The target is a YceI family protein from Phaeodactylibacter sp.

Target sequence: MNTKNLFLATICILLTNLSAISQEGFTVKDFKMTVSGTSTLHDWESEATEVVATGNLELAGVQLTGIDKLKVTVPAKRIVSSKGRIMDNKTYDALKADKYPNITFVLNKASVKESKVQATGQLTIAGKSQTVSLSATSKVNSAGNITFSGSKAIKMTDYGMEPPTALMGTIKTGDDVTIKYELTLKPNGNISGTH

Starting nanobody (numbered sequentially, like the target): QVQLVESGGGLVQAGGSLRLSCAASGRTSGIIIAGWFRQAPGKEREFVAAIDWSDGSTYYADSVKGRFTISRDNAKNTVYLQMNSLKPEDTAVYYCAAESVSEDEQGQPPKYYWGQGTQVTVSS

Predicted complex (target, then binder):
């Protein structure tokens, strides 16, 4: 056995391992994002009708191994009440939507263990940013799309918002807000099917 | 620019019933919530009941739960308060109130409207 044949075999093994890890862009295939809280009148819920996300997925075969450069944008005026029209106008006023038209999350760091994703990033609402931690689960479906699911509780006052009131302050909104999200991403894989 | 007119008050025996009406007129398309308040002599005005204008969700003060029912008729721009099992402590001037927002501009402060009030007297 000559040394050249051993070195070639070693190099091929290392190269095949490197080619098994890819970093891919994605398109948003589907989403569901709800924002809910409490009030003196009733619990309320609003739904985002538009979510834009960009970034890279790190894959080993079909397994998600990382997320990089993620930015999620939700236009403030695309958050609409699924219960009670009182919430739309009050939502936009609380979000200061005329001055700050977008809600953004910018990823700092993510770690992926099996189906669990732990992330930190900057969440900007109503012009104020906070570093937040997110926990999500991921699931790969039979079409190769990846669905992320999770929830995050926030306080409106942490973002400089005043919880809305109605009827001369008699009806009050709770400060705690729960964001529930389900985001399905289709890895691009350099296939022009995005057109 | 919204006018509220209450009616249906009067004198009633304890245990009796009354139905109050509040007719809204003017620029009513911006109304988002309406309700009833009451003020007894020498006391501060207190909340009684509220109704969400779009989905009909209701909220009641604890003192009236199970006895009073708020409702609305959007075609008539009218809010009702059905008062049952009346007690002497329900004696007050009852005021209709509404909150509206501008349809034309986001970010405008809400506007609040009050009726002139209707007297309810519950005798023992």
């Amino acid at each position: 056995m000559n040394t050249k044949n051993l070195f070639l075999a070693t190099i091929c093994i290392l190269l095949t391992n490197l080619s098994a890890i890819s970093q891919e862009g994605f398109t948003v295939k589907d989403f569901k994002m709800t924002v809910s809280g409490t009030s003196t009148l009733h619990d309320w819920e609003s739904e985002a009708t538009e979510v834009v996300a960009t970034g890279n997925l790190e894959l080993a075969g079909v397994q998600l191994t990382g997320i990089d450069k993620l930015k999620v944008t939700v236009p403030a005026k695309r958050i609409v009440s699924s219960k009670g029209r009182i919430m739309d106008n009050k939502t936009y006023d609380a979000l200061k939507a005329d001055k700050y038209p977008n809600i953004t999350f910018v990823l700092n760091k993510a770690s992926v263990k099996e189906s669990k994703v732990q992330a930190t990033g900057q969440l900007t609402i109503a012009g104020k940013s906070q570093t937040v931690s997110l926990s999500a689960t991921s699931k790969v479906n039979s079409a190769g799309n990846i669905t992320f699911s999770g929830s995050k509780a926030i306080k409106m006052t942490d973002y400089g918002m005043e919880p809305p009131t109605a009827l001369m302050g008699t009806i009050k909104t709770g400060d705690d807000v729960t964001i529930k999200y389900e985001l399905t991403l289709k890895p691009n894989g350099n296939i022009s099917g995005t057109h | 620019q919204v006018q509220l007119v209450e009616s249906g008050g009067g004198l009633v025996q304890a245990g009796g019933s009354l139905r109050l009406s509040c007719a809204a007129s003017g620029r009513t398309s911006g109304i988002i919530i309406a309700g009833w308040f009451r003020q007894a002599p020498g006391k501060e005005r207190e909340f009684v009941a509220a109704i969400d204008w779009s989905d009909g969700s209701t909220y009641y003060a604890d003192s009236v739960k199970g006895r009073f029912t708020i409702s609305r008729d959007n075609a008539k721009n009218t809010v009702y308060l059905q008062m049952n099992s009346l007690k002497p402590e329900d004696t007050a001037v009852y005021y209709c109130a509404a909150e509206s927002v501008s349809e034309d501009e986001q970010g405008q402060p809400p506007k609040y409207y009050w009726g002139q009030g209707t007297q309810v007297t519950v005798s023992s």

All structures and binding changes here were computed, not measured, and reflect how a structure prediction model rated each variant's interface.

## Round 1: S57K and E99K

With S57K in CDR2 and E99K in CDR3, the nanobody was predicted to bind worse than the starting design, and could not be placed reliably. Its Ser57 had only grazed the target, but Glu99 had formed a salt bridge with target Lys90, rested against Ala166 and hydrogen-bonded to the Leu167 backbone. Reversing that charge would put two lysines together, a plausible cause. The starting design remained the current lead.

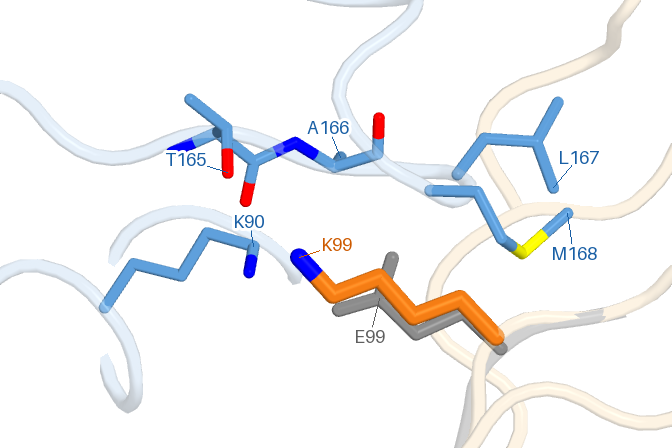
E99K laid onto the earlier pose near Lys90, Ala166 and Leu167, with the old side chain gray, the new one orange and target residues blue. Only one of the repeated predictions is pictured each time, with dashes for its possible hydrogen bonds; the text follows the consensus of the predictions, so the two can differ.

## Round 2: D55N and T58I

The CDR2 mutations D55N and T58I were expected to reduce affinity and were discarded. Binder Asp55 had hydrogen-bonded to the backbone of target Gly84, while Thr58 lay at the fringe of Leu41. Asparagine keeps aspartate's shape but loses its charge, which might matter beside target Lys83. With no dependable pose, neither mutation could be singled out.

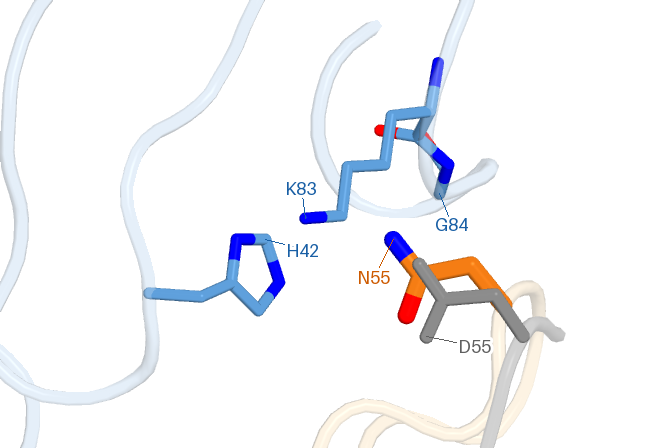
D55N overlaid on the earlier pose, with target His42, Lys83 and Gly84.

## Round 3: G35E and Y112E

When G35E in CDR1 joined Y112E in CDR3, the modelled interface deteriorated, and the pair was dropped. Binder Tyr112 had lain against target Leu167 and Met168, and Gly35 just reached Leu167. The new pose was uncertain, but charges are costly to bury, so glutamates probably suited this hydrophobic loop poorly.

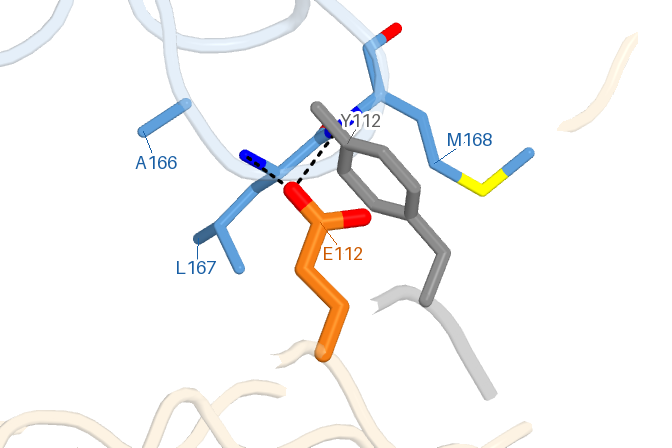
Y112E beside target Ala166, Leu167 and Met168.

## Round 4: G35E and Q106M

Pairing G35E with Q106M in CDR3 also gave worse predicted binding, leaving the current lead in place. No convincing pose emerged. Binder Gln106 had only skimmed target Lys77, Tyr92, Asp93 and Asp98, a polar patch with little to offer methionine. The recurrence of G35E cast suspicion on a bulky acid near Leu167, without isolating it.

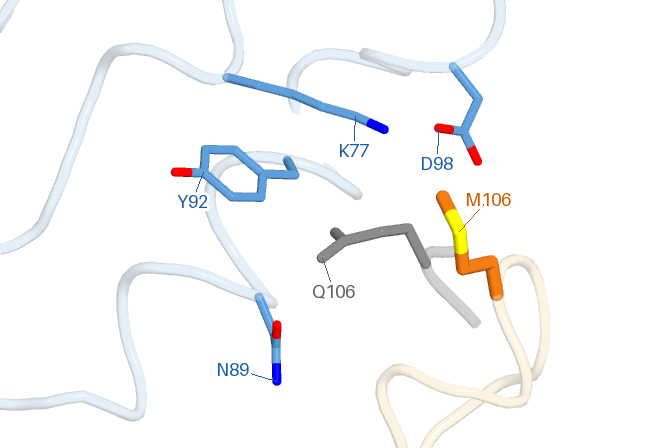
Q106M superimposed on the earlier pose, near target Lys77, Asn89, Tyr92 and Asp98.

## Round 5: T58V and E99L

The variant carrying T58V and E99L was predicted to bind worse and was not kept. Valine is close in size to binder Thr58, which made little contact. Leucine at 99, however, can reproduce neither the salt bridge to target Lys90 nor a side-chain hydrogen bond to Leu167. That seemed the likelier problem, although the model found no trustworthy pose.

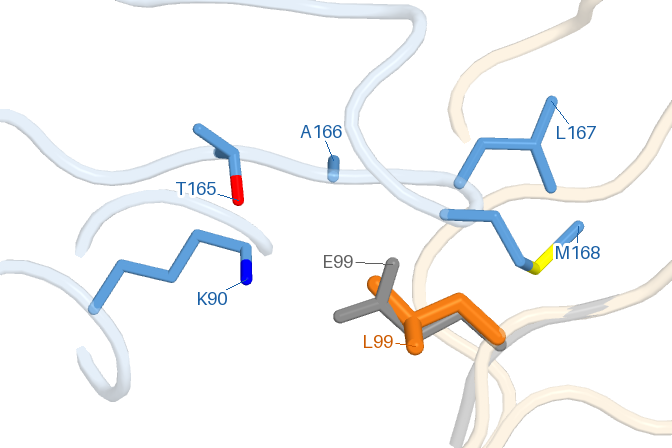
E99L placed on the earlier pose, facing target Lys90 and residues Thr165 to Met168.

## Round 6: I33G and D52M

I33G in CDR1 and D52M in CDR2 were together expected to reduce affinity, so neither was retained. Binder Ile33 had nestled against target Ile86 and Leu167, and glycine removes that hydrophobic side chain entirely. Asp52 had lightly touched Leu41, His42, Gly84 and Ile86. Either loss could have contributed, and the variant's placement was too doubtful to tell.

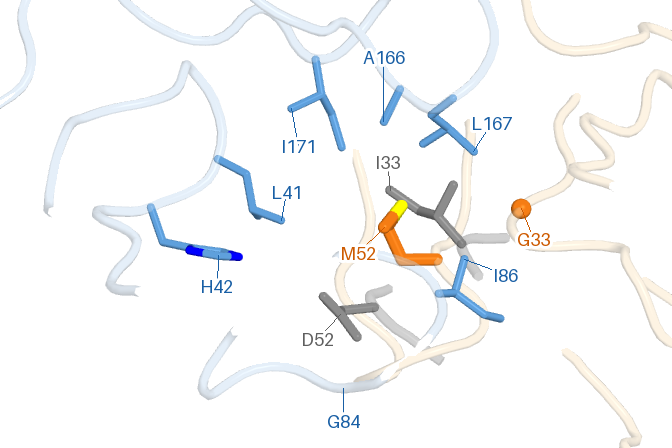
I33G and D52M among target residues including Leu41, His42, Ile86 and Leu167.

## Round 7: A34V and Q106D

A34V in CDR1 with Q106D left predicted binding about the same, and the current lead stood. The old binder residues had been marginal, Ala34 near target Leu167 and Gln106 near the patch around Asp93. Neither replacement made a consistent contact, and binder Ser54 stopped resting against Arg85. These side chains apparently contributed little in this pose.

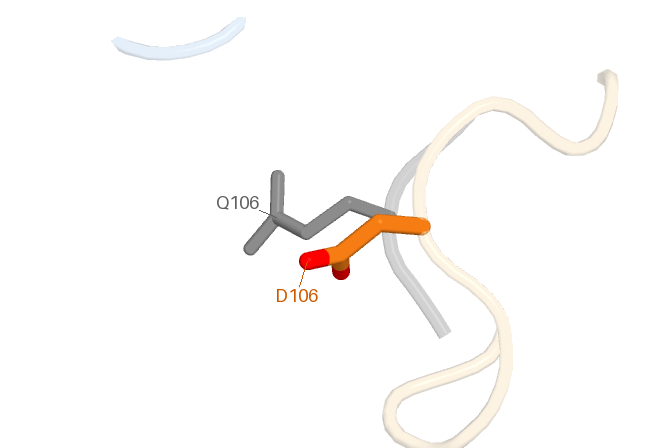
Q106D with the old binder laid onto the new pose, where no target residue is close enough to draw.

## Round 8: A97W and Y112I

The modelled interface deteriorated with the CDR3 mutations A97W and Y112I, which were abandoned. Binder Ala97 had sat at the edge of target Leu167 and Met168, the residues Tyr112 covered. Although the pose was unresolved, tryptophan may have crowded this spot, or isoleucine may have been a poor substitute for a flat ring. Hydrophobicity alone did not seem sufficient.

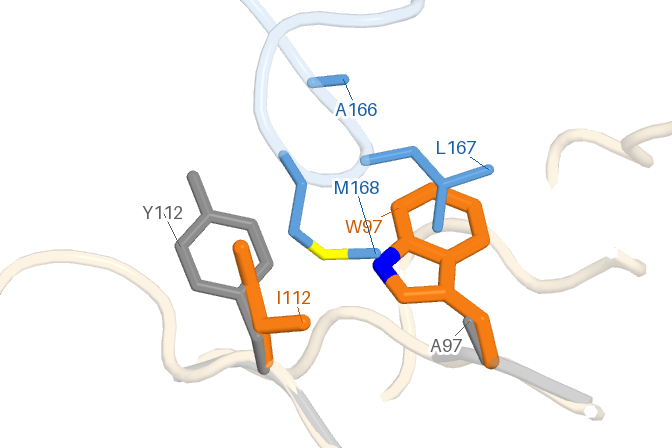
A97W and Y112I mapped onto the earlier pose beside target Ala166, Leu167 and Met168.

## Round 9: I32L and A50Q

Combining I32L in CDR1 with A50Q in CDR2 made no clear difference to expected affinity, and the pair was not adopted. The pose shifted: binder Leu32 lacked isoleucine's contact with target Ile86, while Gln50 reached Ile86, where alanine had only brushed Leu167 and Ile171. Binder Ile33 moved from Leu167 to Met168, Tyr59 met Leu167 and Gln106 met Asp93. Meanwhile, Glu99 lost its hydrogen bond and Ser54 its contact with Arg85. Gains and losses seemingly cancelled.

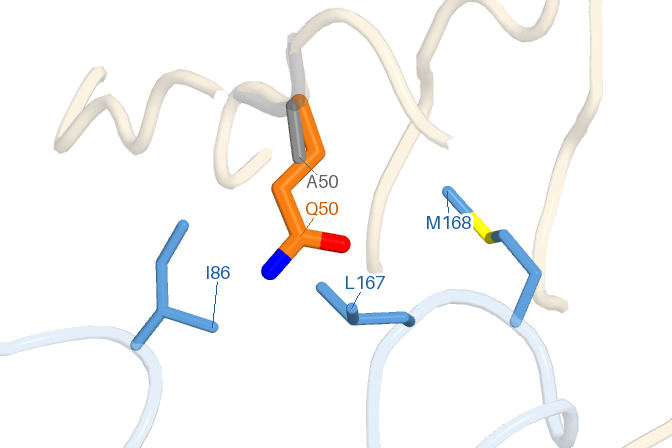
A50Q near target Ile86, Leu167 and Met168, with the old binder laid onto the new pose.

## Round 10: G35P and E99D

G35P together with E99D was predicted to bind worse and was set aside. Aspartate preserves the charge of binder Glu99 but is one carbon shorter, perhaps too short to engage both target Lys90 and the Leu167 backbone. Proline at 35 could also have distorted the nanobody's strand near Leu167. The model settled on no clear pose, leaving both explanations open.

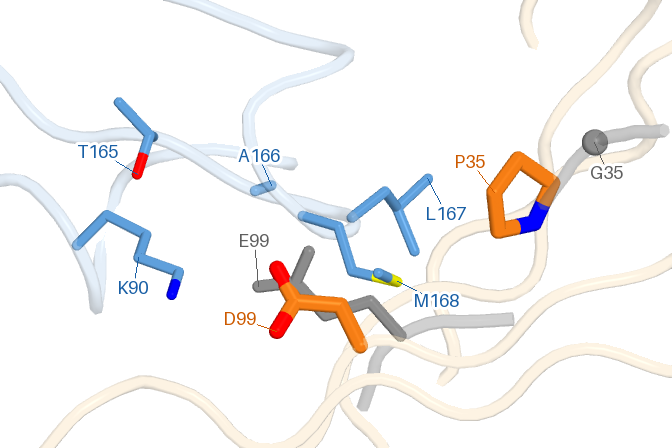
E99D and G35P with target Lys90, Ala166, Leu167 and Met168.

## Round 11: I32F and Q108R

I32F with Q108R in CDR3 was expected to enhance affinity, and this variant became the current lead. Whereas binder Ile32 had contacted target Ile86, phenylalanine also reached Lys90 and Ala166, its broad ring spanning from the helix to the nearby loop. Arg108, like the glutamine before it, only brushed Asp93, though its charge suits that acid. Binder Gln106 gained a hydrogen bond to Lys77, and Ser54 lost touch with Arg85. The contacts pointed toward Phe32, but it was not tested alone.

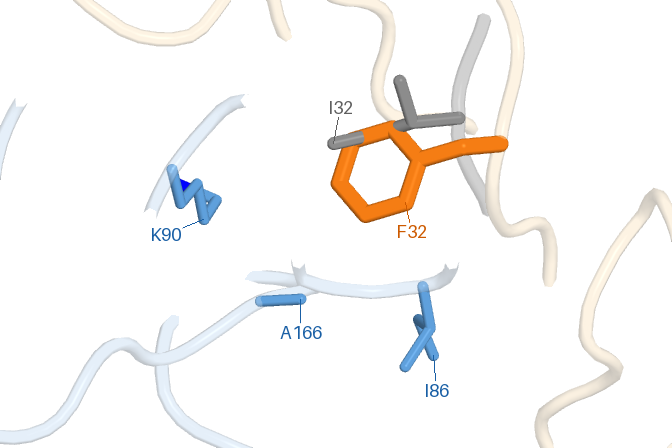
I32F next to target Ile86, Lys90 and Ala166.

## Round 12: V101E and S102D

Adding V101E and S102D in CDR3 improved the modelled interface, and both were carried into the current lead. Binder Val101 and Ser102 had by then been only loosely near target Asn89. Glu101 lay against Arg85 and Ile86, whereas Asp102 found no lasting partner. Extra negative charge near Arg85 plausibly helped. Elsewhere, binder Tyr112 regained Leu167, while Phe32 lost Ala166, Tyr59 lost Ile171 and Gln106 lost its bond to Lys77.

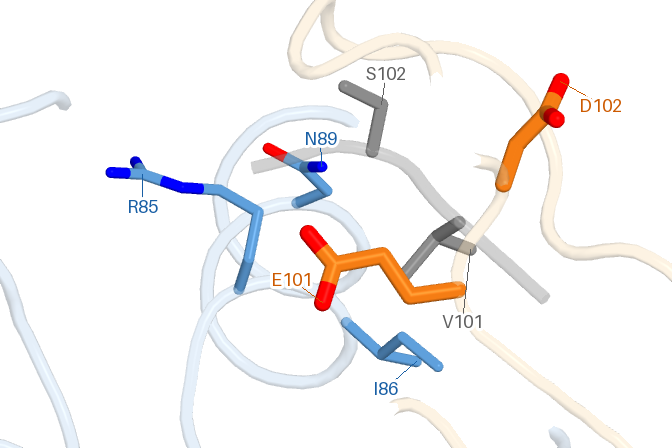
V101E and S102D alongside target Arg85, Ile86 and Asn89.

## Round 13: S100A and G107V

Predicted binding was essentially unchanged by S100A and G107V in CDR3, so the current lead was kept. Binder Ala100 grazed target Ile86 just as serine had. Gly107 had been faintly in touch with Asn89, and valine made no persistent contact. Little was gained or given up at either position.

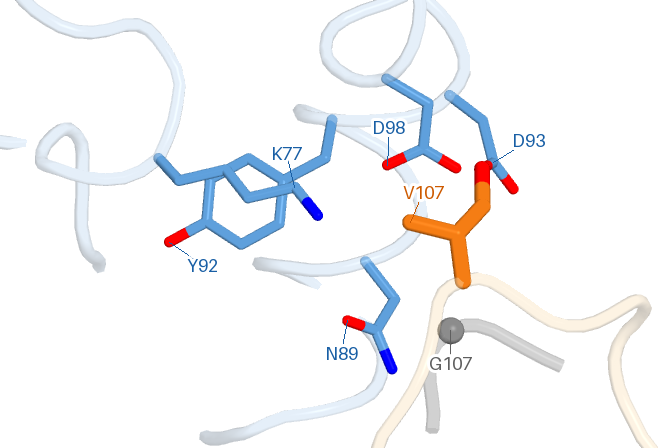
G107V with target Lys77, Asn89, Tyr92, Asp93 and Asp98.

## Round 14: Y59H and E99W

Y59H in CDR2 plus E99W was predicted to bind far worse, and the variant was rejected. Binder His59 kept tyrosine's contact with target Thr40 and added Ile171. Trp99 still lay against Lys90 and Ala166, but the salt bridge and the hydrogen bond to Leu167 were gone. Binder Phe37 and Tyr112 also lost Met168. As with the other replacements of Glu99, the result suggested that its charge and reach both mattered.

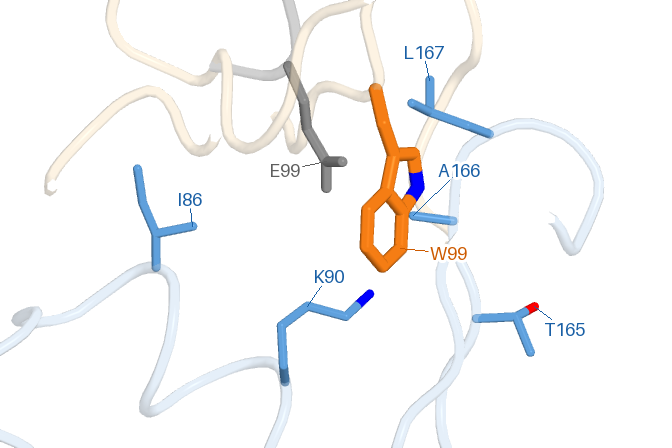
E99W amid target Ile86, Lys90, Thr165, Ala166 and Leu167.

## Round 15: T58A and E105P

With T58A and the CDR3 mutation E105P, the modelled interface held roughly level, and neither entered the current lead. Before and after, binder position 58 only skirted target Leu41, and position 105 only skirted Arg85. Threonine at 58 therefore looked dispensable, although the larger hydrophobic residues tried there had appeared in variants predicted to bind worse.

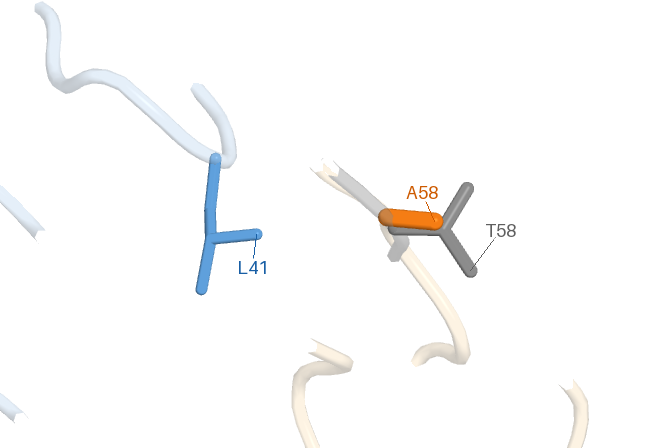
T58A beside target Leu41.

## Round 16: F32Q and D55N

F32Q and D55N were expected to reduce affinity sharply and went no further. In the current lead, binder Phe32 leaned on target Ile86, and Asp55 now formed a salt bridge with Lys83. The mutations replaced a hydrophobic ring with a polar amide and neutralized the acid. Either could explain the decline, and no credible pose remained to distinguish them.

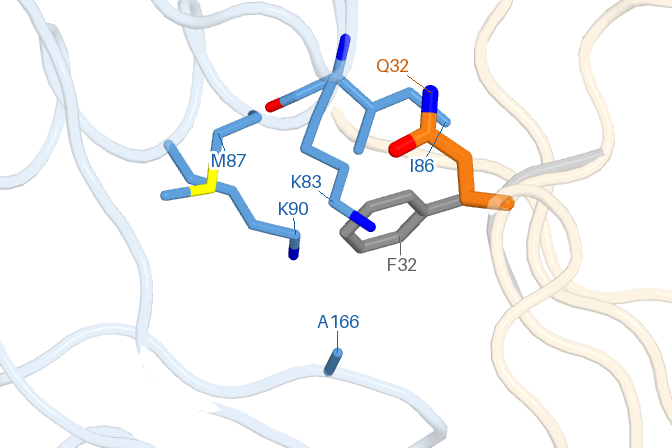
F32Q laid onto the earlier pose near target Lys83, Ile86, Met87, Lys90 and Ala166.

## Round 17: I33M and S54D

The modelled interface deteriorated markedly with I33M and the CDR2 mutation S54D, and the current lead stayed. Binder Met33 kept isoleucine's contacts with target Leu41 and Leu167 and added Ala166 and Ile171. However, Asp54 made no stable contact where serine had hydrogen-bonded to Lys83, and binder Asp52 came away from His42. Another acid among Asp52 and Asp55 may have unsettled CDR2, or methionine may have fitted awkwardly despite touching more.

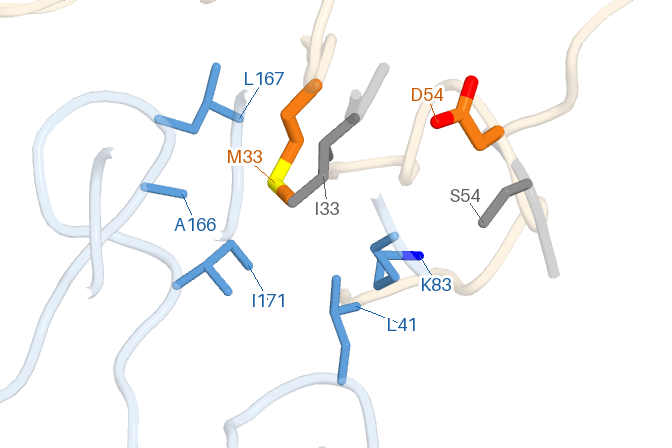
I33M and S54D with target Leu41, Lys83, Ala166, Leu167 and Ile171.

## Round 18: E105P and G107V

Brought together, E105P and G107V were predicted to bind better and gave a new current lead. Both new residues only brushed target Arg85, whereas Glu105 had been similarly placed and Gly107 had grazed Asn89, so direct contacts did not explain the gain. Binder Glu101 acquired a hydrogen bond to the Arg85 backbone, and Tyr59 recovered Ile171. Proline and valine both restrict backbone motion and may jointly have shaped CDR3, since each had changed little with a different partner.

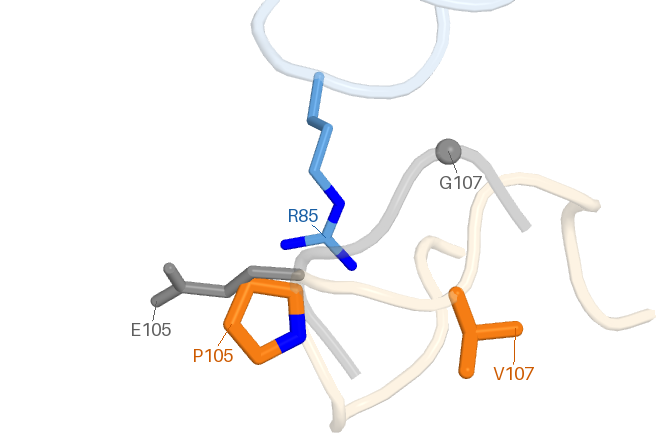
G107V and E105P near target Arg85, with the old binder laid onto the new pose.

## What the predictions favor

The round 18 design was the best overall, carrying I32F, V101E, S102D, E105P, G107V and Q108R. It was predicted to bind far better than the start, with moderate confidence in its modelled interface.

Final sequence: QVQLVESGGGLVQAGGSLRLSCAASGRTSGIFIAGWFRQAPGKEREFVAAIDWSDGSTYYADSVKGRFTISRDNAKNTVYLQMNSLKPEDTAVYYCAAESEDEDPQVRPPKYYWGQGTQVTVSS

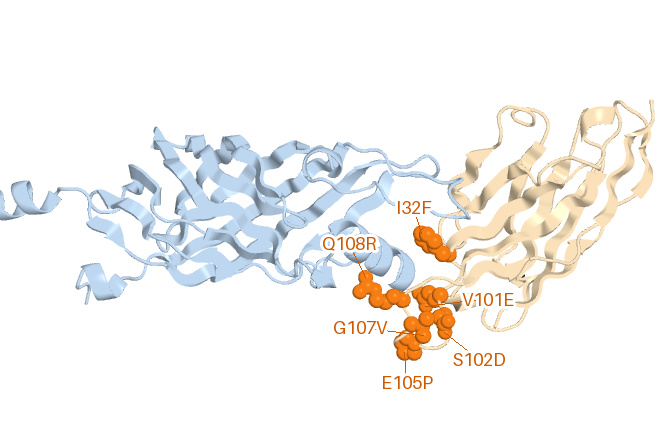
The whole final complex, with the target pale blue, the binder pale orange and side chains that differ from the start as orange spheres.

The predictions favored hydrophobic, largely aromatic cover for the target's loop from Leu167 to Ile171, supplied by binder Ile33, Tyr59 and Tyr112 and framework residues Phe37, Phe47 and Trp114. On the helix, target Ile86 was met by binder Phe32 and Pro110.

Around these surfaces, the predictions favored well-placed complementary charges. Binder Glu99 paired with target Lys90 and hydrogen-bonded to the Leu167 backbone. Glu101 paired with Arg85, which also bonded to the backbone of Asp102. In CDR2, Asp52 and Asp55 formed salt bridges with Lys83, Ser54 hydrogen-bonded to it, and Asp52 and Ser57 lay against Leu41 and His42. Binder Arg108 ultimately paired with target Asp93 and Asp98, although it sat near the like charge of Lys77, as binder Arg27 did near Arg85.

Because mutations came in pairs, the cautions are inferences. The predictions favored keeping Glu99, Asp55, Ser54, Ile33 and Tyr112, retaining a large hydrophobic residue at 32, and possibly stiffening CDR3 at 105 and 107 together. They argued against charge or added bulk at binder positions 35 and 97 near Leu167, proline at 35, and any trade of a well-placed salt bridge or hydrogen bond for more hydrophobic contact.